# Minibinder variants against a Flavobacterium recombinase domain-containing protein

Target sequence: MITARQRNKMKKVFKTGYSKDVQKLLAEKAIWNKKGMPFSNSYITHVFNGRNTNNDIEEAIIELYQKRLYEETKITLRRKEIFGKKQKTDRIRKN

Starting binder: QQQREEEEAARVFAEFLRQNAGDDPDYYDPRNALRLYRLLRRGYRRMRDEGLSEEEKLRKYPDFYRNYLRFRRFLKKKLKKKKQ

Modelled complex:
Amino acid sequence: MITARQRNKMKKVFKTGYSKDVQKLLAEKAIWNKKGMPFSNSYITHVFNGRNTNNDIEEAIIELYQKRLYEETKITLRRKEIFGKKQKTDRIRKN
Amino acid sequence: QQQREEEEAARVFAEFLRQNAGDDPDYYDPRNALRLYRLLRRGYRRMRDEGLSEEEKLRKYPDFYRNYLRFRRFLKKKLKKKKQ
């Protein structure tokens, strides 16, 4: 089950429409509900909010979160590589 | 032409879902039809790319593949009625 702490962390990264991205991820894995239908956006949202438990959906939510964090980290490192490198000879404060 | 055939198939899929999905509002909104149909196609392509036999598809993806076959049959019936 997704805890309140986990949910608050993921909310900082998730944007409007994240449940549609979770649907897409589940579809790419050929994971459907027991009736053979796509998991609905509302059911995915209930799992995220801790109102229901579903291991496949919870893992997909966490996987989406990890992908979004990785993308943010990659952008941050790219900017640091471009703009933030050249100051090693100016390191005076090691004293 | 291909987009027009996709949109027609999506409308039929939405009808299929309403008959089989109970009362989840995600399935009753016709604006979701194309998106839901595209999700069905993604799942099918994923399964197809594994190169499975028909028996292996039913064993590995029984819920998904059984429902996919039921939809294919439903779609064929709808297209036949249109030609008459």
């Amino acid at each position: 089950m997704i805890t309140a702490r986990q949910r608050n962390k993921m909310k900082k990264v998730f944007k409007t429409g994240y449940s549609k991205d979770v649907q897409k991820l589940l579809a790419e894995k050929a994971i459907w509900n027991k009736k053979g239908m796509p998991f609905s956006n509302s059911y995915i949202t209930h799992v995220f909010n801790g109102r229901n438990t579903n291991n496949d959906i919870e893992e997909a939510i966490i996987e989406l979160y990890q992908k979004r964090l990785y993308e943010e980290t990659k952008i941050t490192l790219r900017r640091k590589e471009i703009f933030g490198k050249k100051q090693k000879t100016d390191r005076i404060r090691k004293n | 032409q291909q987009q027009r055939e996709e949109e027609e198939a999506a409308r039929v899929f939405a009808e299929f879902l309403r008959q089989n999905a109970g009362d989840d509002p995600d399935y009753y909104d016709p604006r979701n039809a194309l998106r839901l149909y595209r999700l069905l196609r993604r799942g099918y392509r994923r399964m197809r790319d594994e190169g499975l036999s028909e028996e292996e598809k039913l064993r590995k993806y029984p819920d998904f593949y059984r429902n996919y076959l039921r939809f294919r049959r439903f779609l064929k019936k709808k297209l036949k009625k249109k030609k008459q």

Every structure and binding outcome here comes from computational prediction rather than measurement.

## Step 1: D24L/R42I

With D24L/R42I, predicted binding stays about level. Binder position 24 trades a hydrogen bond to target S40 for packing on target K35 and M37. Binder I42 rests against target A27 and E28, giving up the salt bridge to E28 but avoiding the like charge of target K24. Gains and losses may cancel. The starting binder remains the template, the best design so far.

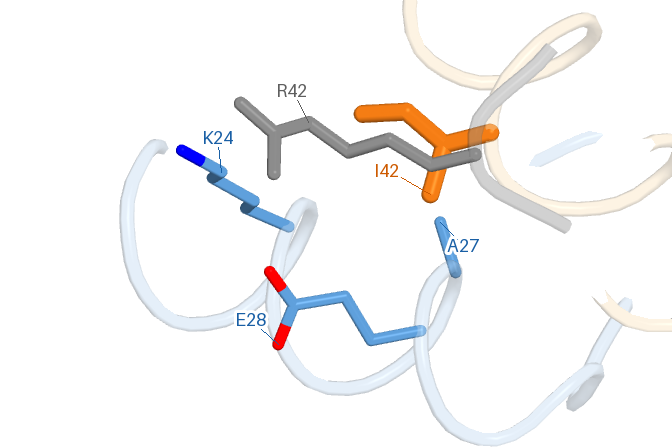
Binder mutation R42I, with the old side chain gray, the new one orange, and target K24, A27 and E28 blue. Here and below, any dashes link polar atoms that lie close in one sampled model; a bond that most other predictions lack is treated as absent in the text.

## Step 2: L40F/N67D

The L40F/N67D change seems to hurt predicted binding badly. In the template, binder L40 grazes target W32, while binder N67 lies against target G36 and M37 and hydrogen-bonds to the G36 backbone. The variant cannot be placed reliably, so crowding by phenylalanine and loss of the amide donor are only possible causes. Neither mutation is kept.

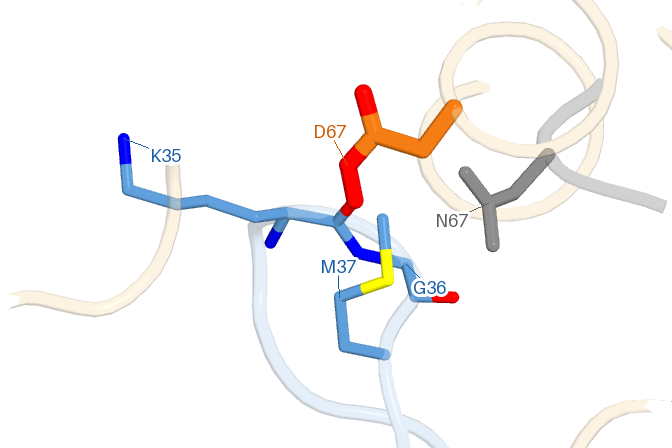
Binder N67D with target K35, G36 and M37.

## Step 3: R46F

For R46F, the predicted change in binding is negligible. The binder's arginine packs against target E28, and the ring extends this contact to K29 and A30 without evident benefit. The template is unchanged.

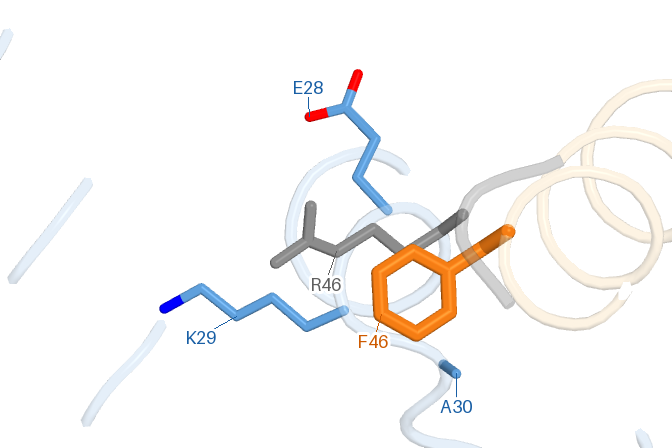
Binder R46F with target E28, K29 and A30.

## Step 4: F13Y/R42A

The F13Y/R42A form is predicted to grip the target more tightly and becomes the template. Binder Y13 just reaches target P38, while binder A42 loses both the salt bridge to target E28 and the like-charge approach to K24. Binder Y27 and R46 gain hydrogen bonds to the target backbone at S40 and E28, respectively. Better seating may explain the gain, but neither mutation can be credited alone.

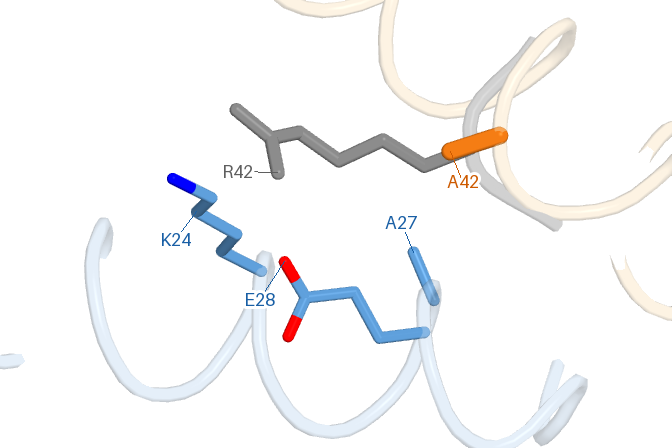
Binder R42A with target K24, A27 and E28.

## Step 5: Y27L

With Y27L, predicted binding goes down. Binder Y27 lies against target M37 and S40 and hydrogen-bonds to the backbone of P38 and S40. Leucine keeps only the M37 contact, suggesting that this target loop rewards tyrosine's reach and polar hydroxyl. The template retains Y27.

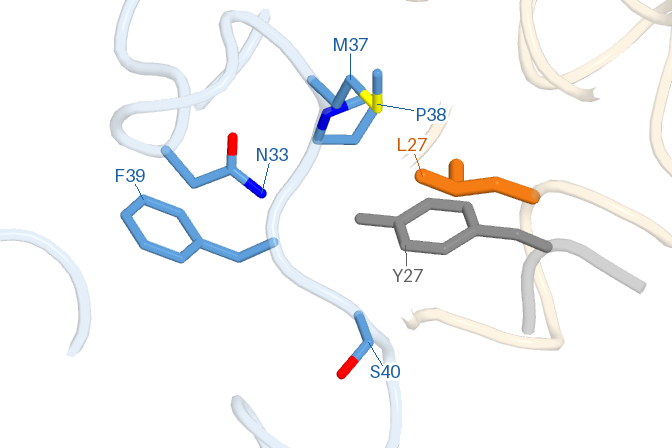
Binder Y27L with target M37, P38 and S40.

## Step 6: D26Y/L39S

The D26Y/L39S change appears very harmful to predicted binding and is discarded. It replaces binder D26, which hydrogen-bonds to target Q23 and N41, and binder L39, which covers Q23, K24 and A27 on the target helix. No dependable bound structure emerges to show which loss matters more.

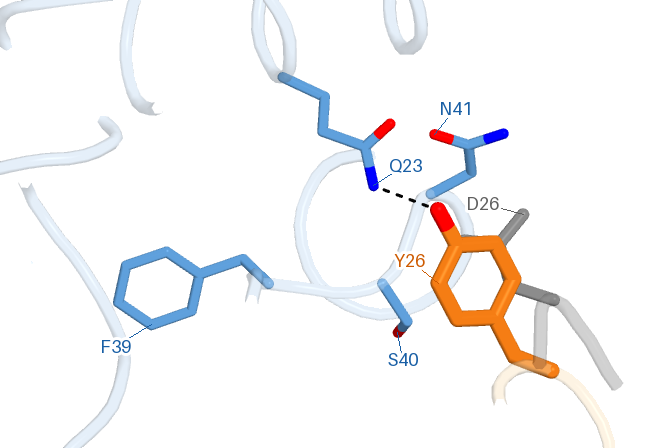
Binder D26Y with target Q23, S40 and N41.

## Step 7: D26E

For D26E, the computed result is an increase in binding. Binder E26 preserves the hydrogen bonds to target Q23 and N41 and adds one to the N41 backbone, plausibly because the extra methylene lets the carboxylate reach farther. A like-charge approach between binder R35 and target K20 also disappears. E26 enters the template.

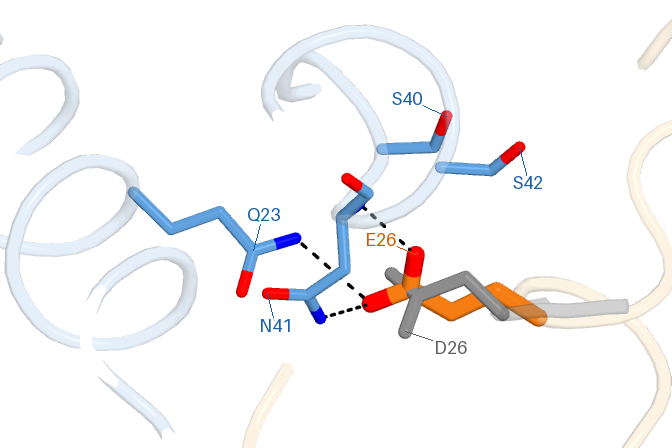
Binder D26E with target Q23, S40, N41 and S42.

## Step 8: A21I/E26Y

The A21I/E26Y form is expected to hold the target far less tightly. Binder position 21 contacts target M37 either way. Binder Y26 still hydrogen-bonds to target Q23 but no longer to N41, so the bulky, neutral ring is the likelier cause, though it is not tested alone. The template stands.

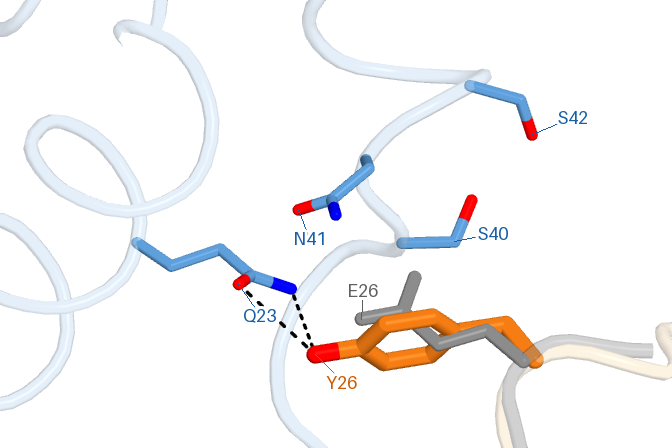
Binder E26Y with target Q23, S40, N41 and S42.

## Step 9: L17F/D24S

With L17F/D24S, modelled binding falls, and the pair is dropped. Binder F17 keeps leucine's contact with target M37 and adds P38. Binder S24 loses aspartate's hydrogen bond to target S40 and only skims S40 and S42. That bond is also lost in step 1 without a net penalty, so its loss may not be the whole explanation.

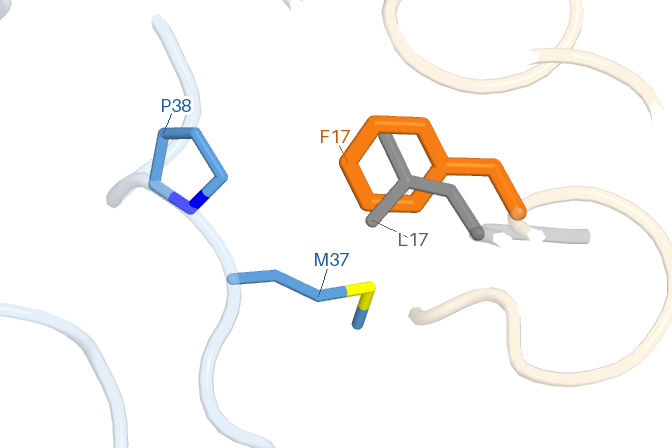
Binder L17F with target M37 and P38.

## Step 10: L39W/G43F

The L39W/G43F change seems to damage predicted binding severely. In the template, binder L39 fits against target Q23, K24, A27 and P38, and binder G43 lies close to target A27 and A30. Large rings may not fit between these helices, although the variant's placement is too uncertain to confirm this. Neither is kept.

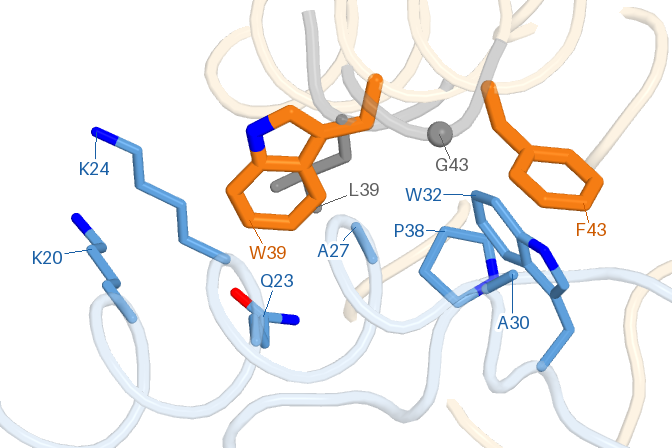
Binder L39W/G43F with target Q23, K24, A27, A30 and P38.

## Step 11: L36W/F74Y

For L36W/F74Y, the prediction is a gain in binding, and both mutations join the template. Binder W36 packs against target P38, which leucine only brushes, while binder position 74 makes no lasting target contact before or after. Aromatic rings pair well with proline, which may outweigh the lost contacts of binder A21 with target M37 and binder L39 with target P38. An indirect contribution from Y74 remains possible.

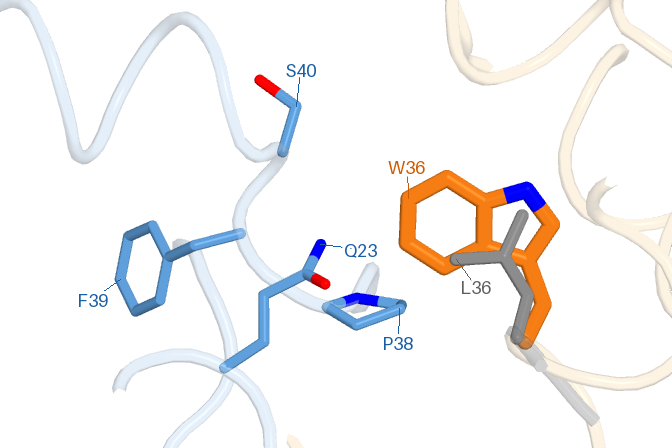
Binder L36W with target Q23, P38, F39 and S40.

## Step 12: E26N/D63N

The E26N/D63N form is predicted to grip much more weakly and is set aside. Binder N26 loses glutamate's hydrogen bonds to target Q23, N41 and S42. Binder N63 shifts from target K34 toward W32, bonding to its backbone. Each mutation removes a negative charge facing a lysine-rich target, so both may contribute.

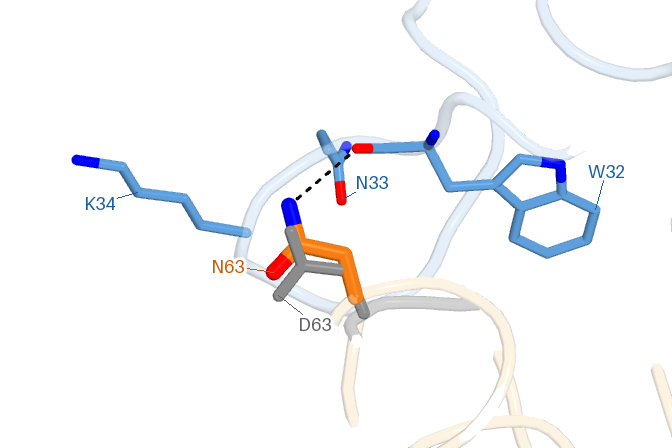
Binder D63N with target W32, N33 and K34.

## Step 13: G22P/A42R

With G22P/A42R, predicted binding drops sharply. Binder P22 meets target K35, and binder R42 restores the salt bridge to target E28. However, binder E26, Y27 and L39 lose interactions with target Q23, M37 and A27, respectively. Replacing flexible glycine with proline may distort the binder loop. The template is unchanged.

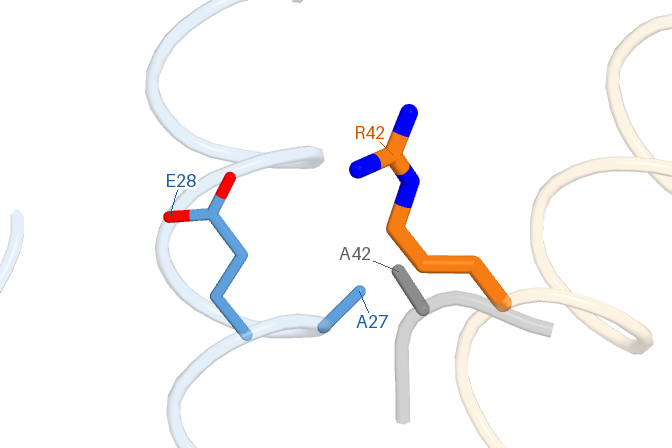
Binder A42R with target A27 and E28.

## Step 14: G22P/Y74F

The G22P/Y74F change seems to weaken predicted binding and is not adopted. Binder P22 lightly touches target K35 and M37, binder position 74 still has no stable target contact, and binder E26 again loses its bond to target Q23. This second setback with proline suggests that the loop prefers glycine, though the reversion at 74 may also matter.

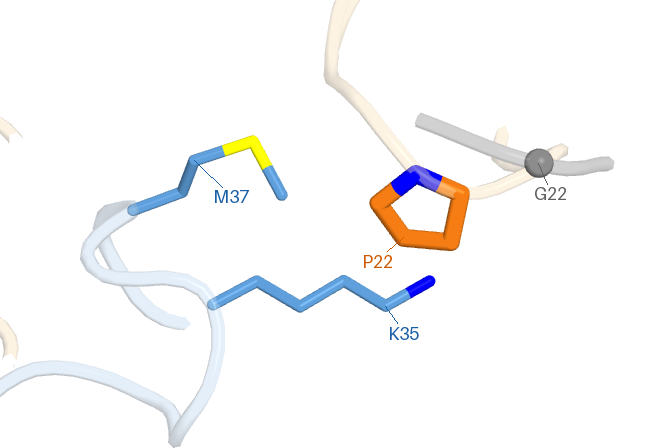
Binder G22P with target K35 and M37.

## Step 15: A21R/F64L

For A21R/F64L, the computed result is a large decrease in binding. Binder R21 only grazes target K35 and M37. Binder L64 keeps phenylalanine's contact with target W32 but not A30, and the backbone hydrogen bond between binder G43 and target A27 disappears. The smaller side chain may unsettle this patch, though its effect is not isolated. The template stands.

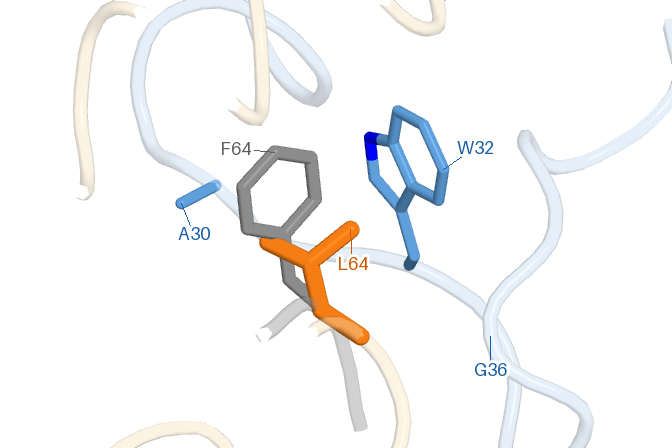
Binder F64L with target A30, W32 and G36.

## Step 16: A42R/M47V

The A42R/M47V form is predicted to hold the target more tightly and becomes the template. Binder R42 regains the salt bridge to target E28 and packs along K24 despite their like charges. Binder V47 just reaches target A30, and binder E26 loses its bond to target Q23. Given steps 4 and 13, arginine's value seems to depend on the accompanying mutation, in a way the contacts do not fully explain.

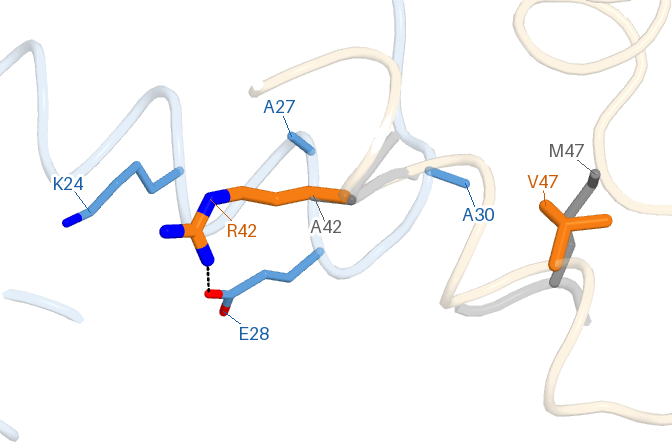
Binder A42R/M47V with target K24, A27, E28 and A30.

## Step 17: L39A/D49E

With L39A/D49E, expected binding declines, and neither mutation is retained. Binder A39 makes only glancing contacts where leucine packs against target Q23, K24 and A27, and binder R42 loses its salt bridge to target E28. Binder position 49 has no stable target contact in either form, so the lost leucine bulk is the likelier cause.

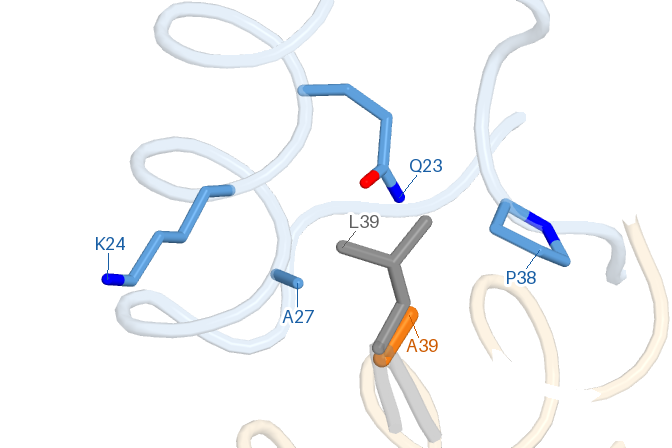
Binder L39A with target Q23, K24, A27 and P38.

## Step 18: W36L/F64V

The W36L/F64V change appears to hurt predicted binding greatly. Binder L36 merely brushes target P38, whereas tryptophan covers P38 and S40. Binder V64 retains target W32 but loses A30, and, as in step 15, binder G43 loses its backbone bond to target A27. Both rings may help seat the binder, and the template keeps them.

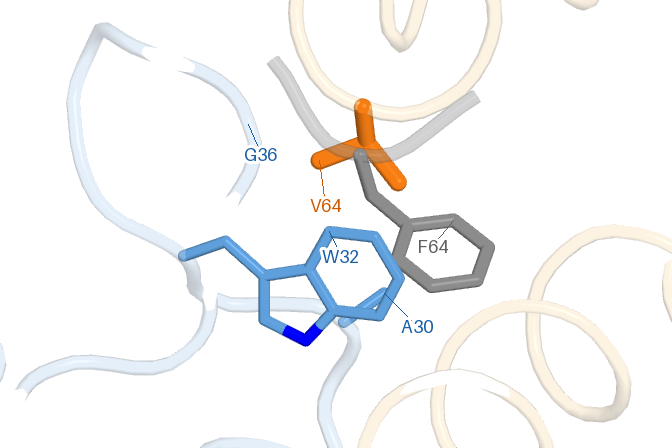
Binder F64V with target A30, W32 and G36.

## Step 19: R46Y

For R46Y, essentially no change in binding is predicted. Binder Y46 keeps the packing against target E28 and K29 but lacks arginine's hydrogen bond to the E28 backbone. Together with step 3, this suggests a position that accepts several large side chains. The template retains R46.

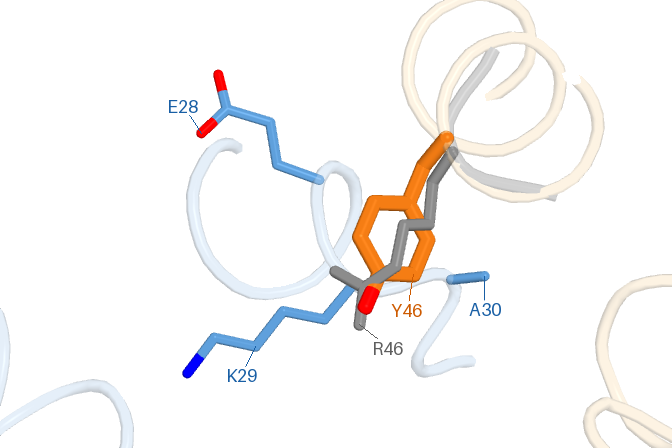
Binder R46Y with target E28, K29 and A30.

## Final design and target preferences

The best design is the template from step 16, predicted to bind far better than the start. It carries F13Y/D26E/L36W/M47V/F74Y, with position 42 back at arginine.

Final binder: QQQREEEEAARVYAEFLRQNAGDDPEYYDPRNALRWYRLLRRGYRRVRDEGLSEEEKLRKYPDFYRNYLRFRRYLKKKLKKKKQ

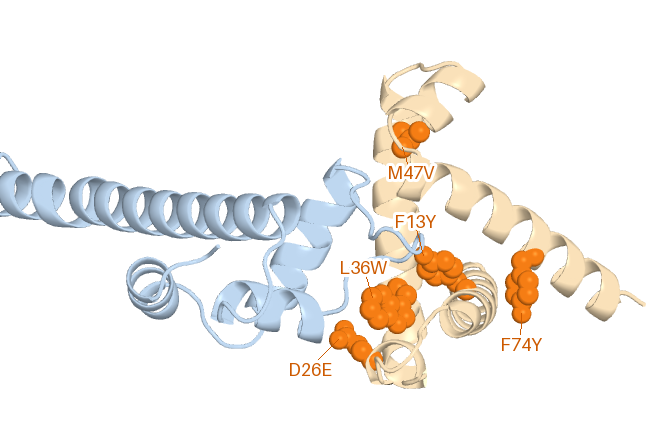
The final complex, with the target pale blue, the binder pale orange and side chains that differ from the start as orange spheres.

Along target residues M37 to S42, the predictions favor hydrogen bonding supported by aromatic packing. The clearest preferences, each tested singly, are binder glutamate at 26, reaching target N41, and binder tyrosine at 27, bonding to the target loop's backbone. Paired mutations also support binder tryptophan at 36 against target P38.

Along the target helix and the loop just after it, the predictions favor a medium hydrophobic side chain at binder 39, glycine at 43 close to target A27, and phenylalanine at 64 spanning target A30 and W32, all inferred from paired mutations. Binder positions 42 and 46 are more permissive.

The predictions disfavor variants that replace the acid at binder 26 with a neutral residue, shrink 27, 39 or 64, crowd 39 and 43 with rings, put proline at 22, or combine L40F with N67D.